Shaping a nanobody against ribosome maturation factor RimM

The target is RimM from Bacteroidales, or possibly one domain of it: MIREEEVFKIGQFAKPHGIKGELSLVTNSDVLEDAEDPYIVCEMDGILVPFFVEDFRYKTDTVVLVKLEDVNSEEDARMFVGKEVFYPLDAVDEEDLVGDMTWDSFIGYTVTDVQKGYLGEITDVDETTINVLLRVDHKGEELLIPAVEELITEADHEARSLTVSLPEGLIDL

The starting binder is a 115-residue nanobody: QVQLQESGGGLVQAGGSLRLSCAASGSLVLFWLMTWYRQAPGKQREWVATMFYNGGTKYASSVEGRFTLSRDNAKNTVYLQMNSLKPEDTAVYYCNLIKLGKRYWGQGTQVTVSS

Computed backbone of the complex, before any changes:
């Protein structure tokens, strides 16, 4: 039985691709590039289940088209839509994970401020400038939060939540 | 910029125990992993054990069952509890942290296991 601490998240299946069972995996991880006979892990009915990867190819820098064994139709693929995708820790060399230990890995986390309460979900990370920003969806509006360690008071990786302590006046709610 | 400080090394008789500490100067609340390596004289560096930000742990087969990783997030510290030590465990032990796209190394701490 696969335990949560034996795997780490690499992305999320977004949608079926084509009619032969391929899935779009949104990911910033490159763990599949050098893997031999890889499998990914998804939660099915409360249980972490392995699925062997037959083939994959890049569509973009952040989208990988993945063919899983025994997923051979669009109907089969639909069971995976929206599922978080995990990868076994035993299958990676630690030195190859530098790129997986970045601010981008917080996409999908919720954010709560110690004083203002719940803010929303992180939808994107903007690293195009020296000032890295977390883009948070707050009730359909975008909040920009500086991605700096000093503002983060707690992270709960199991719950996928961040707690921040924002300076007064940084945002108006 | 993160600095790592190892401690807890020393001389111990075979069958004994030591606990190594790796304390980070920065926060360990983000995505990170911390790895212990060891290097004996005349040998190449050997991976020993890794702790992941989610509490996941991974051990080399030579130490599994004898060594245990733990952490204290309030102190930004990862511990390596080494039990049933053997002369073969004699080495300099290094901690390594990967965080926010960067790799950091400690200075190393000597562990010597006498027969």
């Amino acid at each position: 039985m696969i335990r949560e601490e034996e795997v780490f998240k690499i992305g999320q299946f977004a949608k079926p691709h084509g009619i032969k069972g391929e899935l779009s995996l949104v990911t910033n991880s490159d763990v599949l590039e050098d893997a031999e006979d890889p499998y990914i892990v998804c939660e099915m009915d409360g249980i972490l289940v392995p699925f062997f990867v037959e083939d994959f190819r890049y569509k973009t820098d952040t989208v990988v088209l993945v063919k899983l064994e025994d997923v051979n139709s669009e109907e089969d693929a639909r069971m995976f839509v929206g599922k978080e995708v995990f990868y076994p820790l035993d299958a990676v060399d630690e030195e190859d994970l530098v790129g997986d230990m970045t601010w981008d890995s917080f996409i999908g986390y919720t954010v709560t401020d110690v004083q203002k309460g719940y803010l929303g979900e992180i939808t994107d990370v903007d690293e195009t400038t020296i000032n890295v920003l977390l883009r948070v969806d707050h009730k359909g509006e975008e909040l920009l939060i500086p991605a700096v360690e000093e503002l983060i008071t707690e992270a709960d990786h199991e719950a996928r939540s961040l707690t921040v302590s924002l300076p007064e006046g940084l945002i108006d709610l | 910029q993160v600095q790592l400080q190892e401690s807890g090394g020393g001389l111990v008789q075979a069958g004994g125990s030591l606990r190594l500490s790796c304390a980070a100067s920065g926060s360990l609340v983000l995505f990170w992993l911390m790895t212990w390596y060891r290097q004996a004289p005349g040998k190449q560096r050997e991976w020993v054990a890794t702790m992941f930000y989610n509490g996941g742990t991974k051990y080399a087969s030579s130490v599994e069952g004898r060594f245990t990783l733990s952490r204290d997030n309030a102190k930004n510290t990862v511990y390596l509890q080494m039990n049933s030590l053997k002369p073969e465990d004699t080495a300099v032990y290094y901690c390594n942290l990967i965080k926010l796209g960067k790799r950091y190394w400690g200075q190393g701490t000597q562990v010597t296991v006498s027969s």

The site on RimM includes a stretch near Phe8, the segment from Leu89 to Tyr109, and the region from Glu149 to His157. It mixes nonpolar residues such as Leu97, Met101 and Phe106 with acidic ones such as Glu94 and Glu95. Numbering is sequential along each chain and follows no antibody scheme.

All structures and outcomes here are computed, and only experiments could confirm them. Each variant is compared with the baseline, the best design so far.

What does T50A do in the binder's CDR2? The variant ranks about level with the baseline. Threonine only grazes target Glu94, and alanine does the same, which suggests that the threonine contributes little. The starting design remains the baseline.

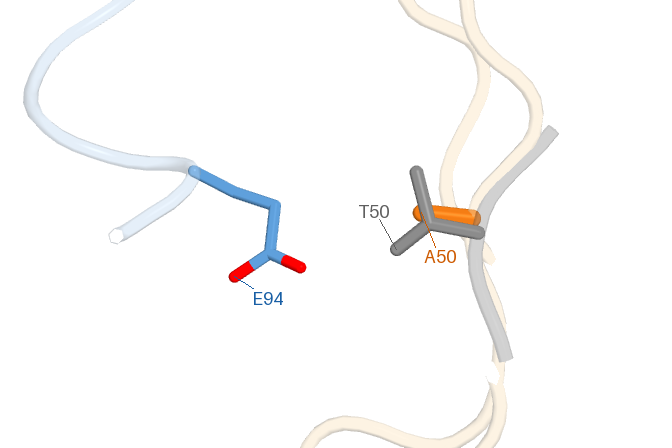
T50A is shown near target Glu94, with the old side chain gray, the new one orange and the target blue. Throughout, dashed lines are the polar contacts of just the one model drawn; the text goes by what most predictions agree on, which may be fewer bonds.

How does I98V fare in CDR3? The ranking is essentially unchanged. Binder Ile98 rests against target Val98 and Met101, whereas the shorter valine makes no steady contact. Those contacts seem dispensable in this design, but nothing is gained, so isoleucine stays.

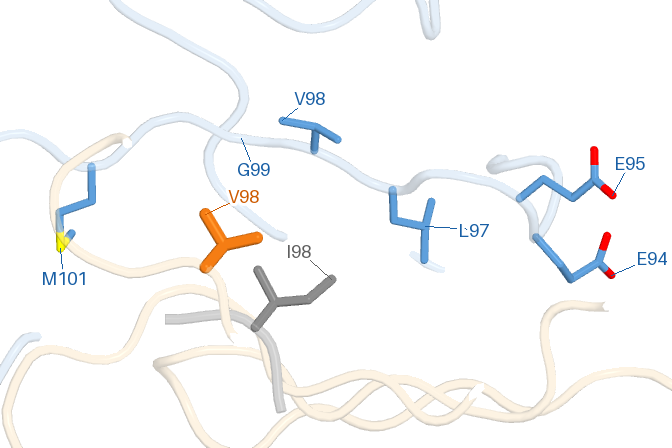
I98V is shown with target residues including Val98 and Met101.

What follows from G101T, also in CDR3? This variant ranks far worse and is dropped. Binder Gly101 forms a backbone-to-backbone hydrogen bond with target Met101, but with threonine the nanobody cannot be placed reliably. A side chain may crowd this close approach, or the loop may need a shape that glycine adopts most easily.

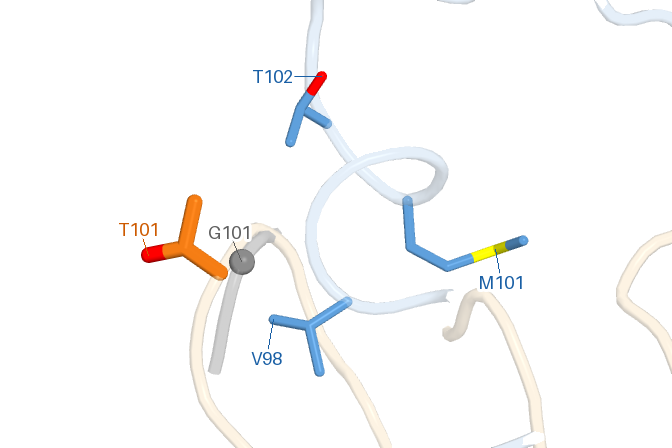
G101T is laid onto the earlier design's pose beside target Val98, Met101 and Thr102.

What about K58N in CDR2? It gives a far poorer predicted binder. Binder Lys58 hydrogen-bonds to the target backbone at Leu89 and Val92, while the variant yields no trustworthy complex. Asparagine is probably too short to reach those backbone oxygens, and it lacks a positive charge to complement the acidic surroundings. Lysine stays.

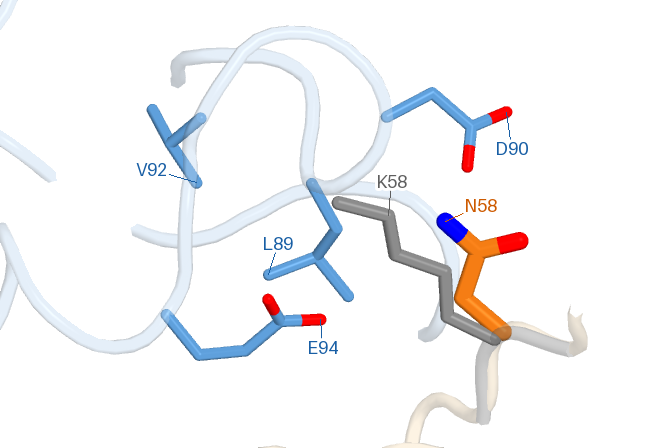
K58N is laid onto the earlier design's pose beside target Leu89, Asp90, Val92 and Glu94.

Where does V29R in CDR1 rank? It ranks higher and becomes the baseline. Valine lies against target Ala155, whereas arginine lies along target Thr153 and hydrogen-bonds to the backbone of Ile152. The position keeps its own backbone bond to target His157, although binder Leu33 loses contact with target Glu94. The gain plausibly comes from a long side chain that offers both packing surface and a hydrogen-bonding tip.

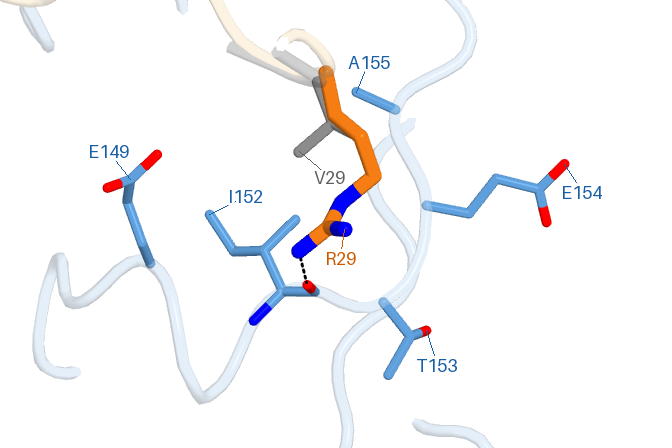
V29R is shown with target residues including Ile152, Thr153 and Ala155.

How does CDR3 respond to L100P? The variant ranks far lower and is set aside. Binder Leu100 makes a backbone hydrogen bond with the backbone of target Met101 and nestles against target Thr102, Trp103 and Glu149. With proline, no dependable binding arrangement emerges. Proline has no amide hydrogen and restricts the backbone, so it could disrupt the bonding as well as the packing.

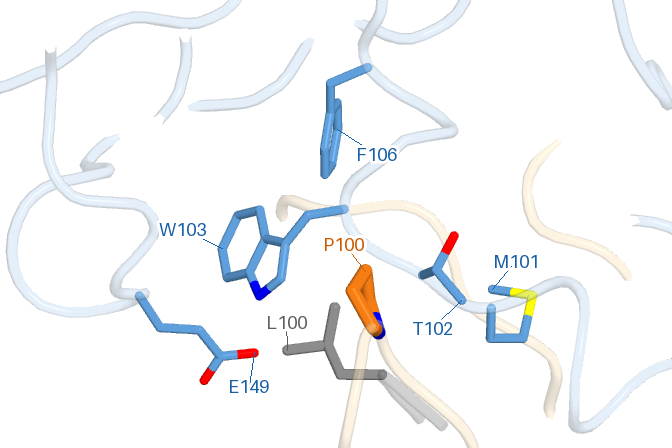
L100P is shown with target Met101, Thr102, Trp103, Phe106 and Glu149.

What happens with G101L? It ranks far worse, so glycine stays. As with threonine, a complex bonded through the backbone of target Met101 gives way to an uncertain placement. A polar and a nonpolar replacement fare alike, which points to glycine's size or flexibility as the property that matters.

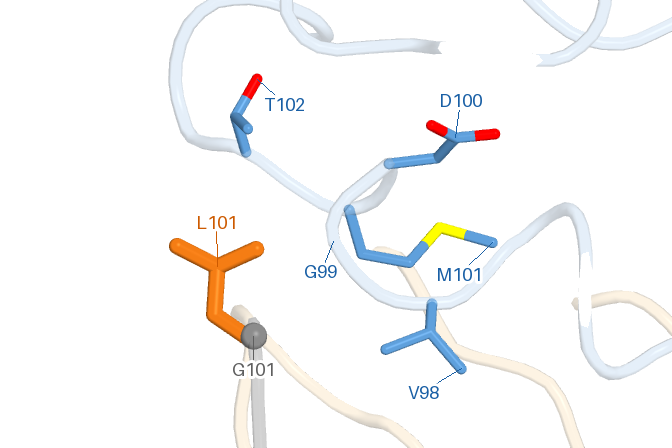
G101L is shown beside the target stretch from Val98 to Thr102.

What comes of T50S + K102E, in CDR2 and CDR3? The pair ranks better, and both substitutions join V29R in the baseline. Binder Thr50 by now leans on target Glu94, and serine keeps that contact while adding a hydrogen bond. Binder Lys102 has no steady partner, and glutamate only brushes target Val98. Elsewhere, binder Leu33 regains target Glu94, binder Ile98 reaches target Leu97, and binder Leu100 leaves target Thr102. The new hydrogen bond is a plausible contributor, but neither substitution is tested alone.

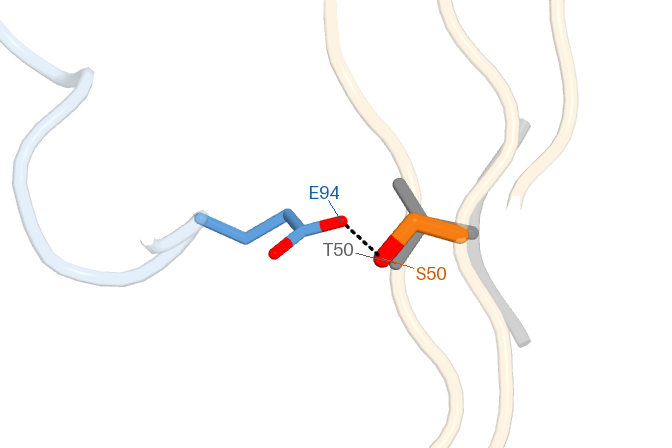
T50S is shown with target Glu94.

How does T35Y + F52Y, in CDR1 and CDR2, compare? It ranks far lower, and neither substitution is kept. Binder position 35 trades a faint contact with target Glu94 for one with Glu95. Binder Phe52 sits among target Phe8, Leu89, Leu97 and Met101, whereas tyrosine there meets only Val98. Binder Leu33 and Trp47 also lose contacts. A hydroxyl may suit this nonpolar patch poorly, or the bulk at position 35 may push the surfaces apart.

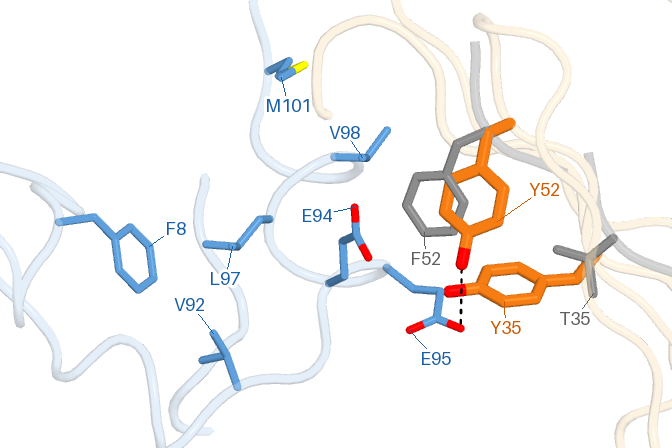
T35Y + F52Y is shown with target residues including Phe8, Glu94, Glu95, Leu97, Val98 and Met101.

What is the effect of F31R in CDR1? The result is a poorer predicted binder, so phenylalanine stays. The ring of binder Phe31 fits among target Met101, Ser105, Phe106, Tyr109 and His157. Arginine retains part of this packing and hydrogen-bonds to Ser105 and Tyr109, but it loses His157 and brings a positive charge close to target Arg160. Binder Leu33 and Tyr53 lose contacts too. Repulsion and lost ring packing probably outweigh the new bonds.

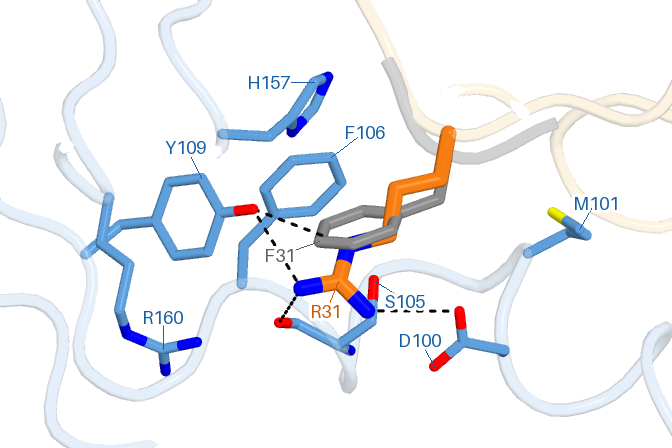
F31R is shown with target residues including Ser105, Tyr109, His157 and Arg160.

What does L33V do in the same loop? This variant ranks higher and is carried forward as the baseline. Leucine touches target Glu94, Leu97 and Met101, and valine keeps all but Leu97. Target Glu94 gains contact with binder Phe52 and loses it with the binder's framework residue Trp47. The smaller side chain may let its neighbours settle, though the contacts alone do not explain the improvement.

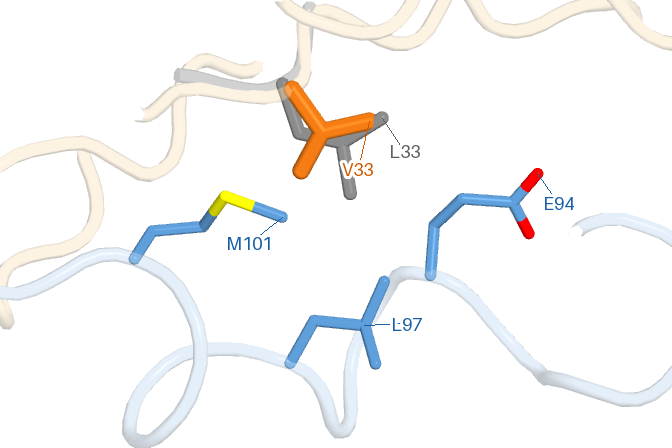
L33V is shown with target Glu94, Leu97 and Met101.

Where does F52W + L100H land? It ranks far worse and is discarded. The nanobody adopts a different pose, in which tryptophan only skims target Met101 and the broad contact of binder Phe52 is gone. Histidine hydrogen-bonds to target Glu149, but lacks leucine's backbone bond to target Met101 and its contact with Trp103. Either substitution, or both, could be responsible.

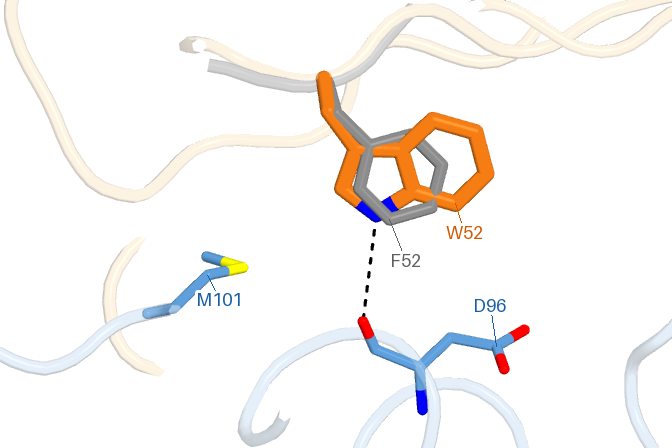
F52W is shown near target Asp96 and Met101, with the old binder laid onto the new pose.

And S27T + N54D, in CDR1 and CDR2? This pair ranks far lower, leaving the baseline unchanged. The backbone of binder Ser27 hydrogen-bonds to target Glu149, which threonine hardly reaches. Binder Asn54 bonds to the target backbone at Glu4 and Val7, while aspartate finds no lasting partner. The pose shifts, with binder Val33 and Thr35 meeting target Glu95 and binder Ser50 losing target Glu94. Aspartate's side chain cannot donate hydrogen bonds as asparagine's does, a plausible cause that this pair does not isolate.

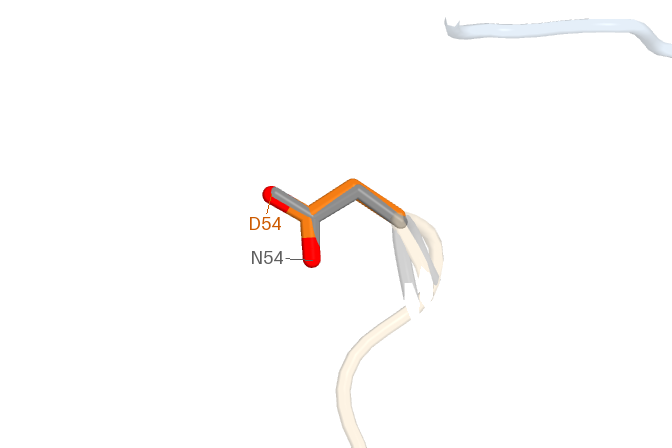
N54D is shown with the old binder laid onto the new pose and no target residue near enough to draw.

How does I98D fare? It is a far poorer predicted binder and is not kept. Binder Ile98 now lies against target Glu95, Val98 and Met101. Aspartate keeps only Val98 and adds a hydrogen bond to the backbone of target Gly99. Binder Trp47 and Leu100 gain contacts, but Ser50, Phe52 and Tyr53 lose some. Since valine is tolerated in the starting design, the likelier problem is a negative charge beside nonpolar and acidic residues, more than lost packing.

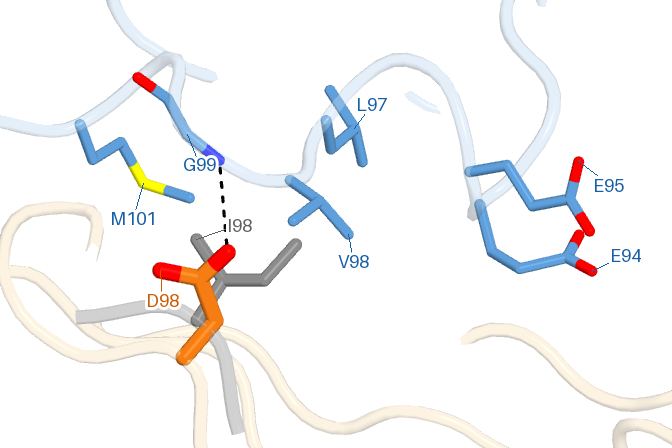
I98D is shown with target residues including Glu95, Val98, Gly99 and Met101.

What does F31W bring? The variant ranks far worse and is dropped. Tryptophan touches the same target residues as phenylalanine, namely Met101, Ser105, Phe106, Tyr109 and His157, so the contacts do not explain the result. The larger ring may fit with some strain.

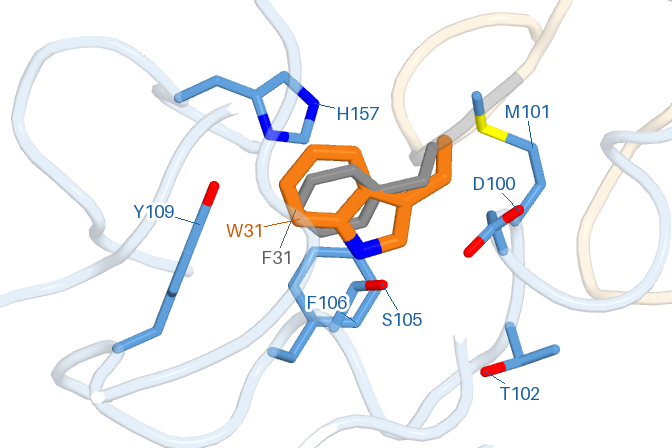
F31W is shown with target residues including Met101, Phe106, Tyr109 and His157.

What about F31P? It ranks far lower, and the baseline stands. Proline keeps target Met101, Ser105 and Phe106 but misses Tyr109 and His157. Neighbouring binder Leu30 loses its contact with target Ile152 and its backbone bond to His157, which suggests that proline distorts the loop as well as leaving space unfilled.

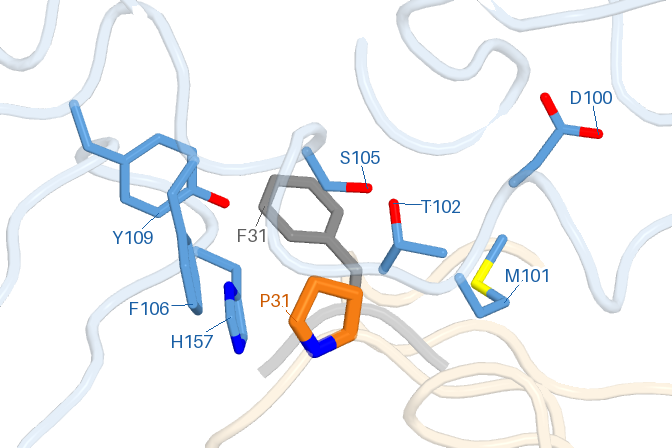
F31P is shown with target residues including Ser105, Phe106, Tyr109 and His157.

How does F31L compare? It makes a far poorer predicted binder, so phenylalanine remains. Leucine also contacts target Met101, Ser105 and Phe106 without reaching Tyr109 or His157. Binder Phe52 and Tyr53 lose target Phe8, and the former loses target Met101 as well. Nonpolar character alone appears insufficient, and the variants at this position together suggest a need for phenylalanine's size and flat shape.

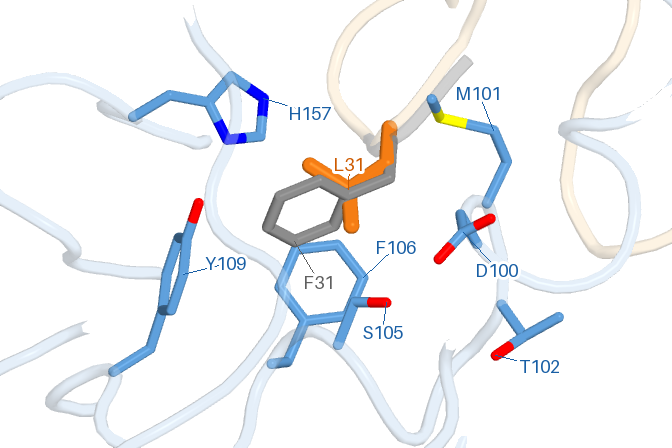
F31L is shown with target residues including Met101, Ser105, Phe106, Tyr109 and His157.

The best design carries V29R + L33V + T50S + K102E, ranks far higher than the start, and has a confidently predicted interface. Its sequence is: QVQLQESGGGLVQAGGSLRLSCAASGSLRLFWVMTWYRQAPGKQREWVASMFYNGGTKYASSVEGRFTLSRDNAKNTVYLQMNSLKPEDTAVYYCNLIKLGERYWGQGTQVTVSS

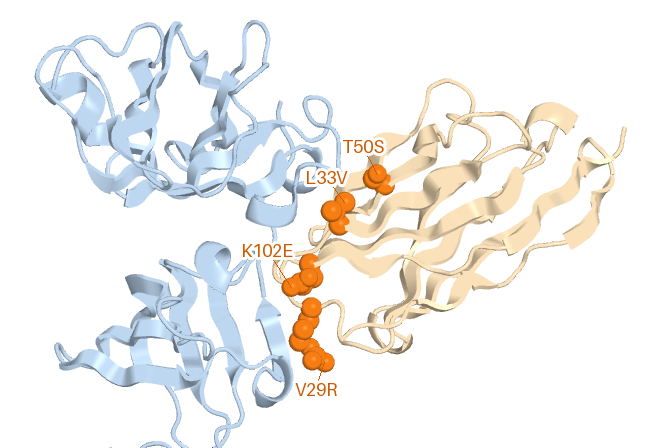
The whole final complex is shown with the target pale blue, the binder pale orange and the side chains that differ from the start as orange spheres.

Against this target, the predictions favor a closely fitted nonpolar core around target Met101. Binder Phe31 fills the space reaching to target Tyr109 and His157, binder Phe52 covers the patch at target Phe8, Leu89 and Leu97, and binder Leu30 and Leu100 meet target Trp103. Beside them, binder position 33 does better with valine than leucine, and position 98 suits an uncharged, aliphatic residue.

Around that core, the predictions favor hydrogen bonds to the target's backbone, made by the long side chains of binder Arg29 and Lys58, the amide of Asn54, and the main chain of Leu100 and Gly101. Binder Ser50 and Lys58 engage target Glu94, and binder Lys99 forms a salt bridge with target Glu149. The benefit of binder Ser50 is seen only together with Glu102.

In the binder, the predictions argue against replacing Phe31, adding a side chain at 101, shortening Lys58, or placing proline at 100 or a negative charge at 98. Larger rings at 52 and aspartate at 54 also look unfavorable, though that evidence comes only from paired substitutions.